Scientist: The target is a bacterial DUF3990 domain-containing protein: MIDKFEYYHGAALVRVVDDPRCYSIKKRGQQGYLVNDAIFVFLKYSTKSRSPWEFSFDAEDVLHNNLMQEEYGEAFLGLICGGDGICGLGWSEAKELLGGQAGRIAAGRKHNRSYSVWGTTGEWKRKISLRRWPALLFEPVTGIEMLGEEYATSN

The starting design is a 64-residue minibinder: NGREVIVIFSPNEDPNRRFTLESALRQLQYLAEFAEGTGKYDVDIAPDPDDPNTSIARVRRKPQ

The two are predicted to dock like this:
Amino acid sequence: MIDKFEYYHGAALVRVVDDPRCYSIKKRGQQGYLVNDAIFVFLKYSTKSRSPWEFSFDAEDVLHNNLMQEEYGEAFLGLICGGDGICGLGWSEAKELLGGQAGRIAAGRKHNRSYSVWGTTGEWKRKISLRRWPALLFEPVTGIEMLGEEYATSN
Amino acid sequence: NGREVIVIFSPNEDPNRRFTLESALRQLQYLAEFAEGTGKYDVDIAPDPDDPNTSIARVRRKPQ
């Protein structure tokens, strides 16, 4: 298989197509996609066979996602972890992991567990379910990308 | 129910112009392979007749 980026992106996007709330996908940059003309998605892939999986974000990646977040309200990441699954994040979460700068995000998972995610600033305080992709694209998030108890409105 | 998802890949919508027509076609072919592999979809991929640099996959949910 010599078309690795195309293969992995195709696999992730078919999950989006399979969600009944999806009616269109357009390419917006080599790694970016616009779902339903309104939802920006950015994909990174790793071909490693085993956990953990690492994903590099250079300055251009950060700028692009910042611009898309501004334009569409949020940007979403699909971190394609080899043949294991897809770790879905909001760009707001990824920025916190990266400290707002170029860097790396890693995702790790034990059998039958959710993803642990960490970046430049440390480990994310919550696990991320495999079921979050693609549902996070279509479900409202009240300022918190993980809908766990700790992220319930602090009011 | 005949639901159709339209997937449109065009280099002209890429401000960095970093992907090629050939790469766009390969992405759509893999997406089609995966979609058809579920048994739920028929996929038609064709160039946009008004823009030969744009490829369109029409992913149609089988009625049943």
């Amino acid at each position: 298989m010599i078309d690795k980026f195309e293969y992995y992106h195709g696999a992730a996007l078919v999950r989006v197509v399979d969600d009944p709330r999806c009616y269109s996908i357009k390419k917006r940059g080599q790694q970016g996609y616009l779902v339903n003309d309104a939802i920006f998605v950015f994909l990174k892939y790793s071909t490693k066979s085993r956990s953990p999986w690492e994903f590099s974000f250079d300055a251009e990646d950060v700028l692009h996602n910042n611009l898309m977040q501004e334009e569409y309200g949020e940007a979403f990441l699909g971190l394609i972890c080899g043949g294991d699954g897809i770790c879905g994040l909001g760009w707001s979460e990824a920025k916190e992991l990266l400290g707002g700068q170029a860097g790396r995000i890693a995702a790790g998972r034990k059998h039958n567990r959710s993803y642990s995610v960490w970046g430049t600033t440390g480990e994310w305080k919550r696990k991320i379910s495999l079921r979050r992709w693609p549902a996070l694209l279509f479900e409202p998030v009240t300022g918190i990308e993980m809908l766990g108890e700790e992220y319930a409105t602090s009011n | 129910n005949g639901r159709e998802v339209i997937v449109i890949f065009s280099p002209n919508e890429d401000p960095n112009r970093r992907f090629t027509l050939e790469s766009a076609l390969r992405q759509l072919q893999y997406l089609a392979e995966f979609a058809e592999g579920t048994g739920k979809y028929d996929v038609d991929i064709a160039p946009d007749p008004d823009d030969p640099n744009t490829s369109i996959a029409r992913v149609r949910r089988k009625p049943q």

Where do they meet?

Colleague: The binder's first strand pairs with the target's backbone at Y23, I25 and K27. Its helix lies against a helical stretch of the target, from acidic E6 to nonpolar V14, while binder K40 and Y41 reach target D18. Every structure and outcome here is computed rather than measured. Each mutant is compared with its parent, the best binder so far.

Scientist: Does binding rise after I6L/Y41D?

Colleague: No, predicted binding falls sharply. In the parent, I6 makes backbone hydrogen bonds with target Y23 and I25, and Y41 hydrogen-bonds to target D18. The mutant cannot be placed reliably. Leucine could keep the backbone bonds, whereas aspartate might repel D18, but the two effects aren't separated.

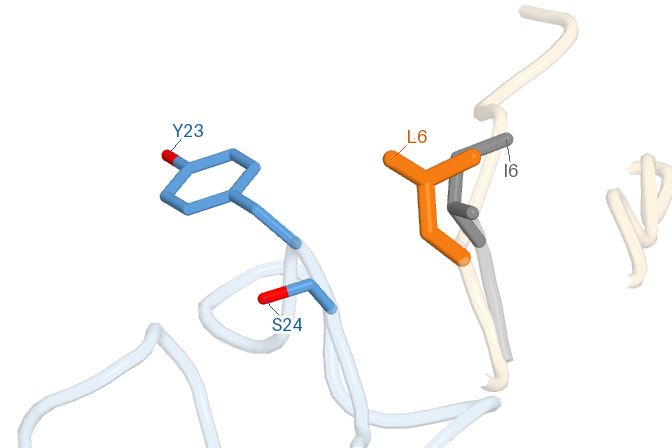
I6L beside target Y23 and S24, with the old side chain gray, the new one orange and target residues blue. These views use one predicted model apiece and draw its polar contacts as dashes; the description keeps to bonds found in a majority of the models.

Scientist: I'm tempted to drop R3M/F19I. Would I miss a better binder?

Colleague: No, drop it; expected binding declines steeply. Binder R3 hydrogen-bonds to the backbone of target V17 and C22, and binder F19 rests against target K27. The mutant's position is uncertain, but methionine's side chain cannot donate those bonds, and isoleucine lacks the ring's broad face.

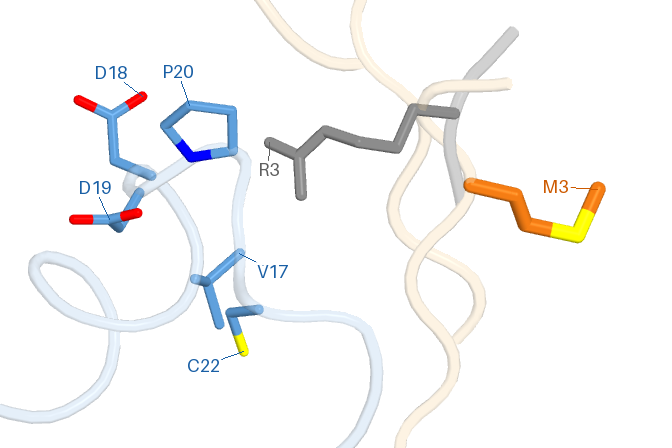
R3M overlaid on the parent's pose, near target V17, P20 and C22.

Scientist: Imagine the parent with only R18K/F34L changed. How would its affinity compare?

Colleague: Predicted affinity is much lower, with no dependable arrangement of the complex. Binder R18 has no steady partner, but F34 covers target Y7, G10, A11 and V14. Glycine and alanine leave room on a helix surface that leucine may fill less well than a ring.

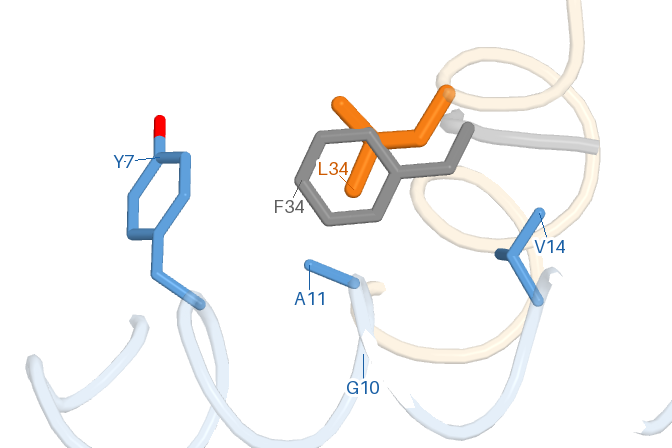
F34L with target Y7, G10, A11 and V14.

Scientist: Predict what I6V/L31F does to target engagement.

Colleague: Probably much weaker engagement. Valine keeps the strand pairing, and binder residue 31 goes from grazing target L13, V14 and V17 to packing against them. Binder Y30 gains contact with target I2, and binder R61 replaces K40 in the salt bridge to target D18. These contacts don't explain the loss.

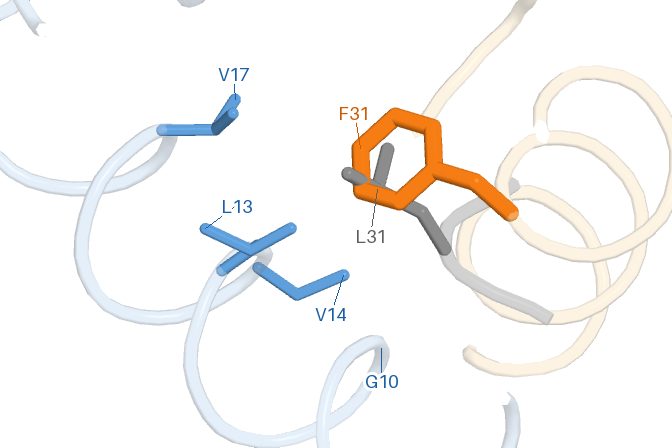
L31F among target G10, L13, V14 and V17.

Scientist: Does R26M/Y41Q raise binding?

Colleague: No, computed binding drops a long way. Parent R26 forms salt bridges with target D3 and E6, which neutral methionine cannot do. Glutamine is shorter than tyrosine and may fall short of target D18. Both explanations are inferences, since the mutant has no trustworthy placement.

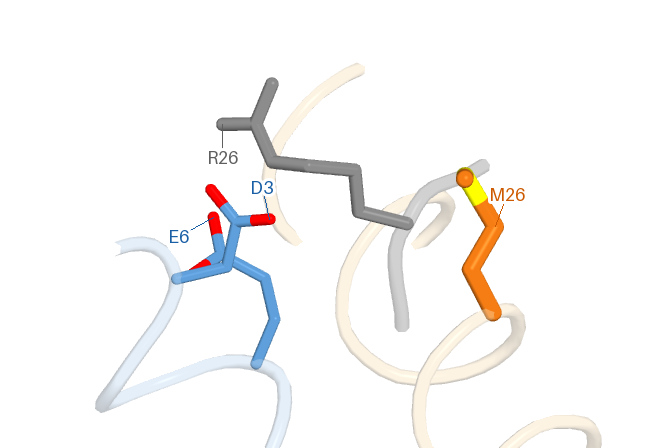
R26M superimposed on the parent's pose beside target D3 and E6.

Scientist: Would leaving V7F/Q27Y off the panel cost me a better binder?

Colleague: No, it is predicted to bind far worse. Binder V7 sits against target I25, while binder Q27 touches target F5 and E6 and hydrogen-bonds to target K27 and Y33. No convincing complex emerges, perhaps because two added rings crowd the space between the proteins.

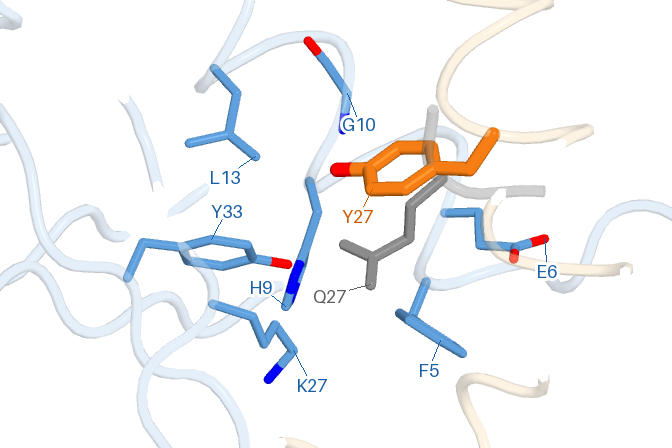
Q27Y with target F5, E6, H9, K27 and Y33.

Scientist: Suppose the only difference is V7P/I8M. What happens to affinity?

Colleague: It is modelled as far below the parent's, and the binding geometry is unresolved. Binder V7 contacts target I25, and I8 pairs with the backbone of target I25 and K27 while touching K26. Proline lacks an amide hydrogen and restricts the backbone, so it plausibly distorts this strand, though methionine may contribute.

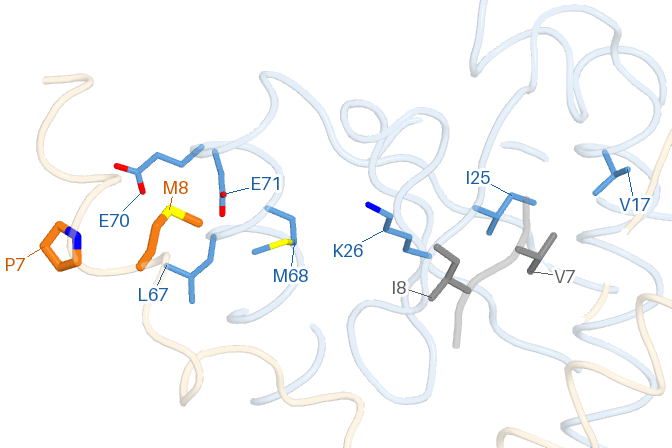
V7P/I8M laid onto the parent's pose, near target V17, I25 and K26.

Scientist: What would V5I/F9Y mean for engagement?

Colleague: A large predicted loss. Binder V5 nestles against target V17, C22 and Y23, and F9 against target K27 and Y33. The mutations add only a methyl group and a hydroxyl. These spots may tolerate little extra bulk or polarity, but there is no reliable mutant structure to check.

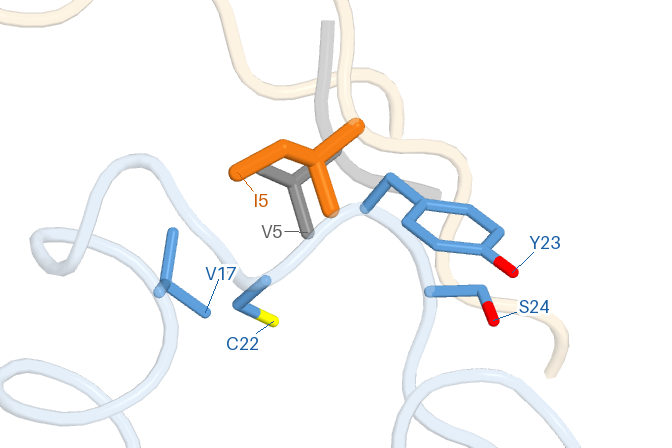
V5I beside target V17, C22, Y23 and S24.

Scientist: Tell me whether binding rises after R26K/Q27V.

Colleague: Yes, predicted binding rises, and this becomes the parent. Binder K26 still touches target E6, but loses arginine's salt bridges and sits near the like charge of target K4. Binder V27 gives up glutamine's hydrogen bonds and lies against target E6 and H9. Binder S23 and L31 also gain packing on target F5 and V14, respectively. Compact valine may let the helix settle better, though neither mutation can be credited alone.

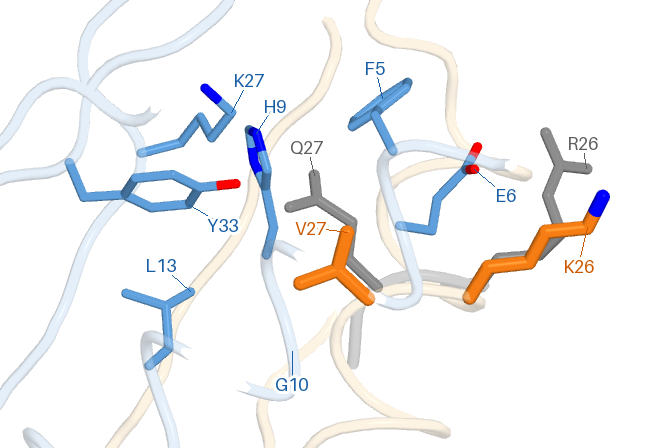
R26K/Q27V with target F5, E6, H9, K27 and Y33.

Scientist: I'm inclined to skip L31G/A35E. Would I overlook an improvement?

Colleague: No, expected binding is far weaker, with no clear docking position. Parent L31 now contacts target L13, V14 and V17, and A35 brushes V14. Glycine removes that side-chain packing and may loosen the helix, while glutamate would bring charge to a nonpolar patch.

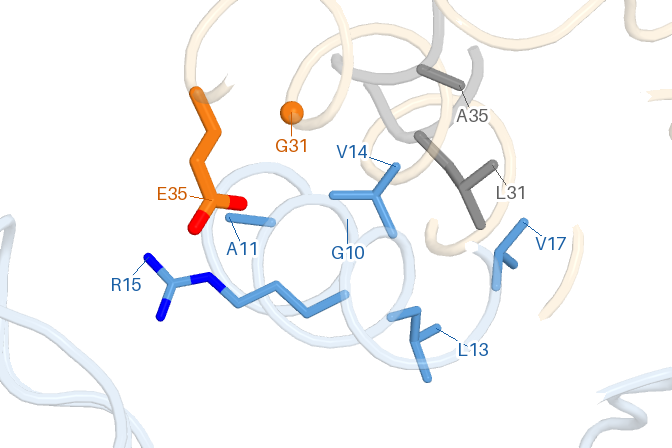
L31G/A35E overlaid on the parent's pose, facing target L13, V14 and V17.

Scientist: Picture the parent carrying V5F/Y30H. How does affinity compare?

Colleague: Computed affinity is much lower. Binder V5 fits against target V17, C22 and Y23, and Y30 against target E6 and Y7. Phenylalanine may overfill the first spot and histidine cover less of the second, although the mutant's own contacts are too uncertain to read.

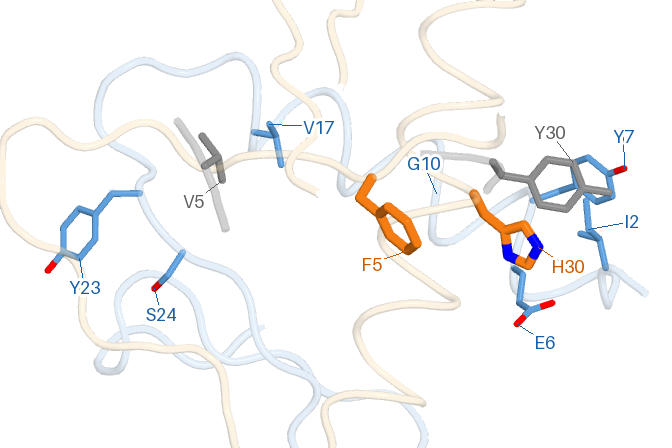
V5F/Y30H near target E6, Y7, V17 and Y23.

Scientist: What do you predict for engagement with F9H/K26L?

Colleague: Probably a severe weakening, and no settled pose. Parent F9 lies against target K26, K27 and Y33, where the more polar histidine may fit poorly. The binder's own K26 touches target E6, and leucine would remove a positive charge beside that acid.

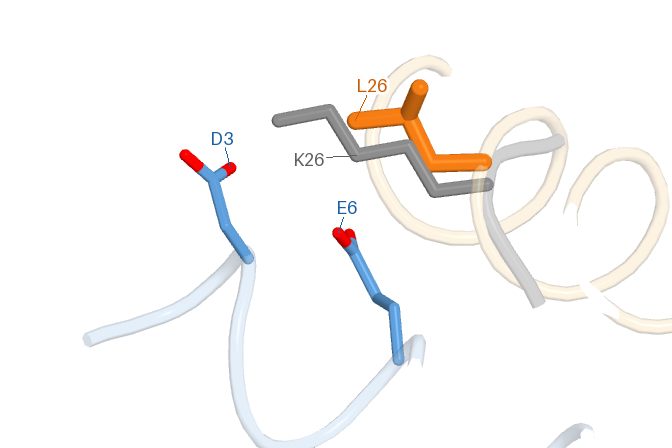
Binder K26L beside target D3 and E6.

Scientist: Does binding go up with E13Y/A35M?

Colleague: No, it is predicted to fall heavily. Binder E13 has no stable contact, and tyrosine only skims target K27, R28 and G29. Methionine packs against target V14 and V17, where alanine hardly reached V14. The added contacts don't account for the decline.

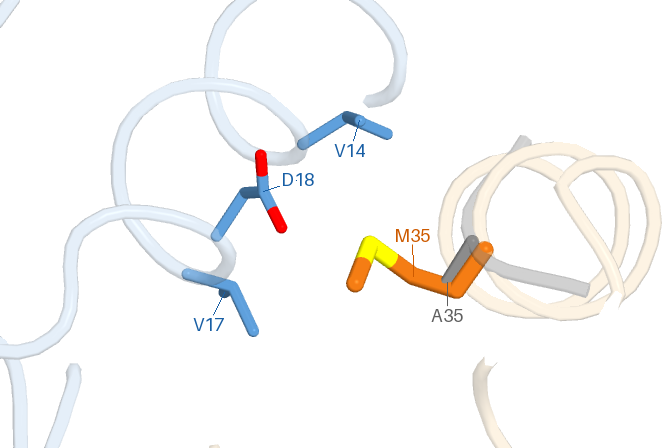
A35M with target V14, V17 and D18.

Scientist: If I discard E13R/L31F, do I lose a better binder?

Colleague: No, modelled binding is far poorer. Binder residue 13 has no lasting contact either way. F31 adds target G10 to leucine's contacts, and binder A35 closes on target V14, but binder F9, F34 and V59 lose target K26, V14 and V17, respectively. The ring may displace its neighbours. Both mutants containing L31F fare badly, though neither isolates it.

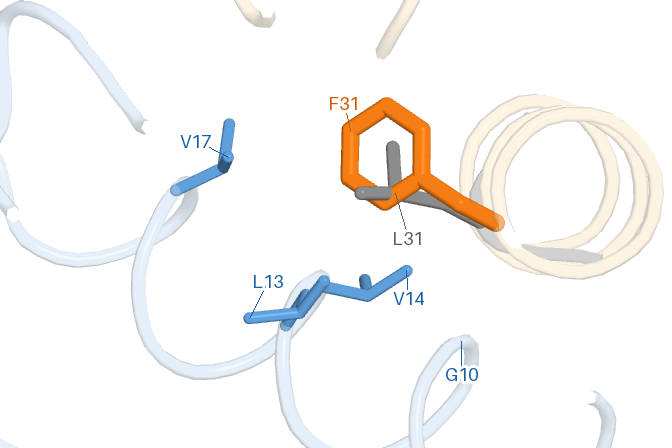
L31F facing target G10, L13, V14 and V17.

Scientist: Take a version differing only by E4A/E13D. Where does its affinity land?

Colleague: Lower than the parent's, by prediction. Binder residue 4 just grazes target Y23 before and after, and residue 13 remains without a steady partner. The contacts offer no explanation.

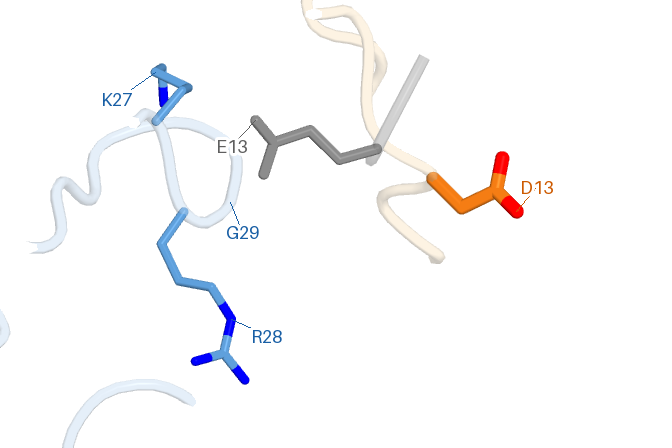
E13D near target K27, R28 and G29.

Scientist: How should S23K/F34M affect engagement?

Colleague: It is expected to weaken greatly, leaving no credible placement. Binder S23 touches target F5 and hydrogen-bonds to E6; lysine suits the charge but may be awkward to accommodate. Methionine removes the ring spanning target Y7, G10, A11 and V14. As with F34L, losing that flat surface is a plausible cause.

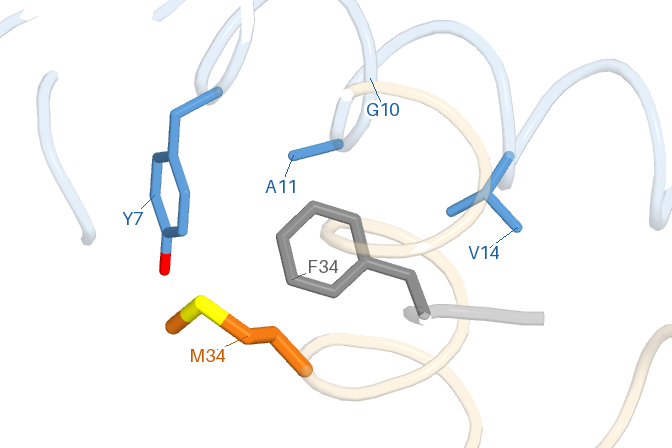
F34M set onto the parent's pose, with target Y7, G10, A11 and V14.

Scientist: Does binding rise after F9L/S23M?

Colleague: Yes, predicted binding improves, and both mutations are kept. Binder L9 retains contact with target K27 and Y33 but loses K26. Binder M23 gives up serine's hydrogen bond while still packing against target F5 and E6, and binder D14 gains contact with target Q30. Methionine may offer the F5 ring a better nonpolar partner, but either mutation could drive the gain.

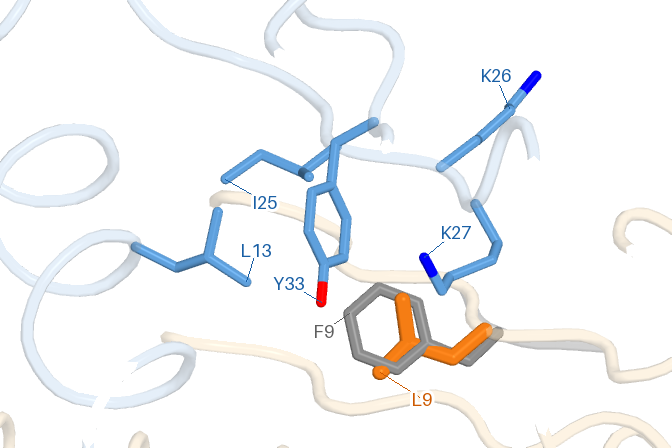
F9L among target L13, I25, K26, K27 and Y33.

Scientist: Which design is best overall?

Colleague: The one carrying F9L/S23M/R26K/Q27V. It is predicted to bind far better than the start, with a confidently modelled interface. Its sequence is: NGREVIVILSPNEDPNRRFTLEMALKVLQYLAEFAEGTGKYDVDIAPDPDDPNTSIARVRRKPQ

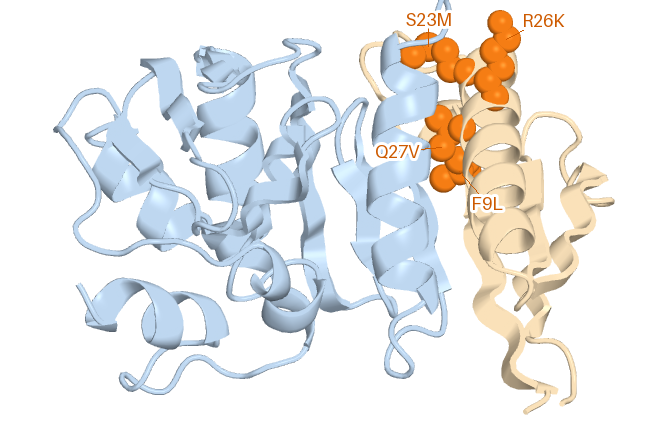
The final complex, with the target pale blue, the binder pale orange and side chains that differ from the start as orange spheres.

Scientist: So what does this target want from a binder?

Colleague: The predictions favor an undistorted strand, with binder I6 and I8 pairing to the backbone of target Y23, I25 and K27. Modest nonpolar side chains at binder V5, V7 and L9 pack alongside, and R3 donates hydrogen bonds to the target's backbone.

On the binder's helix, they favor methionine at 23 and compact valine at 27 near target F5, E6 and H9, aromatic Y30 and F34 around target Y7, and leucine at 31 against target L13 and V14. Binder F19 and V59 add nonpolar packing. Polar partners meet the target's acids: binder K40 and Y41 at D18, and binder K26, which forms a salt bridge with target D3 in the final model.

They disfavor mutants that put proline or extra bulk in the strand, glycine or a ring at 31, or larger residues at 35, and those that remove the ring at 34 or tyrosine at 41. Since the mutations all come in pairs, each preference is an inference. Overall, fit seems to matter more than extra contacts, as both predicted improvements give up side-chain hydrogen bonds.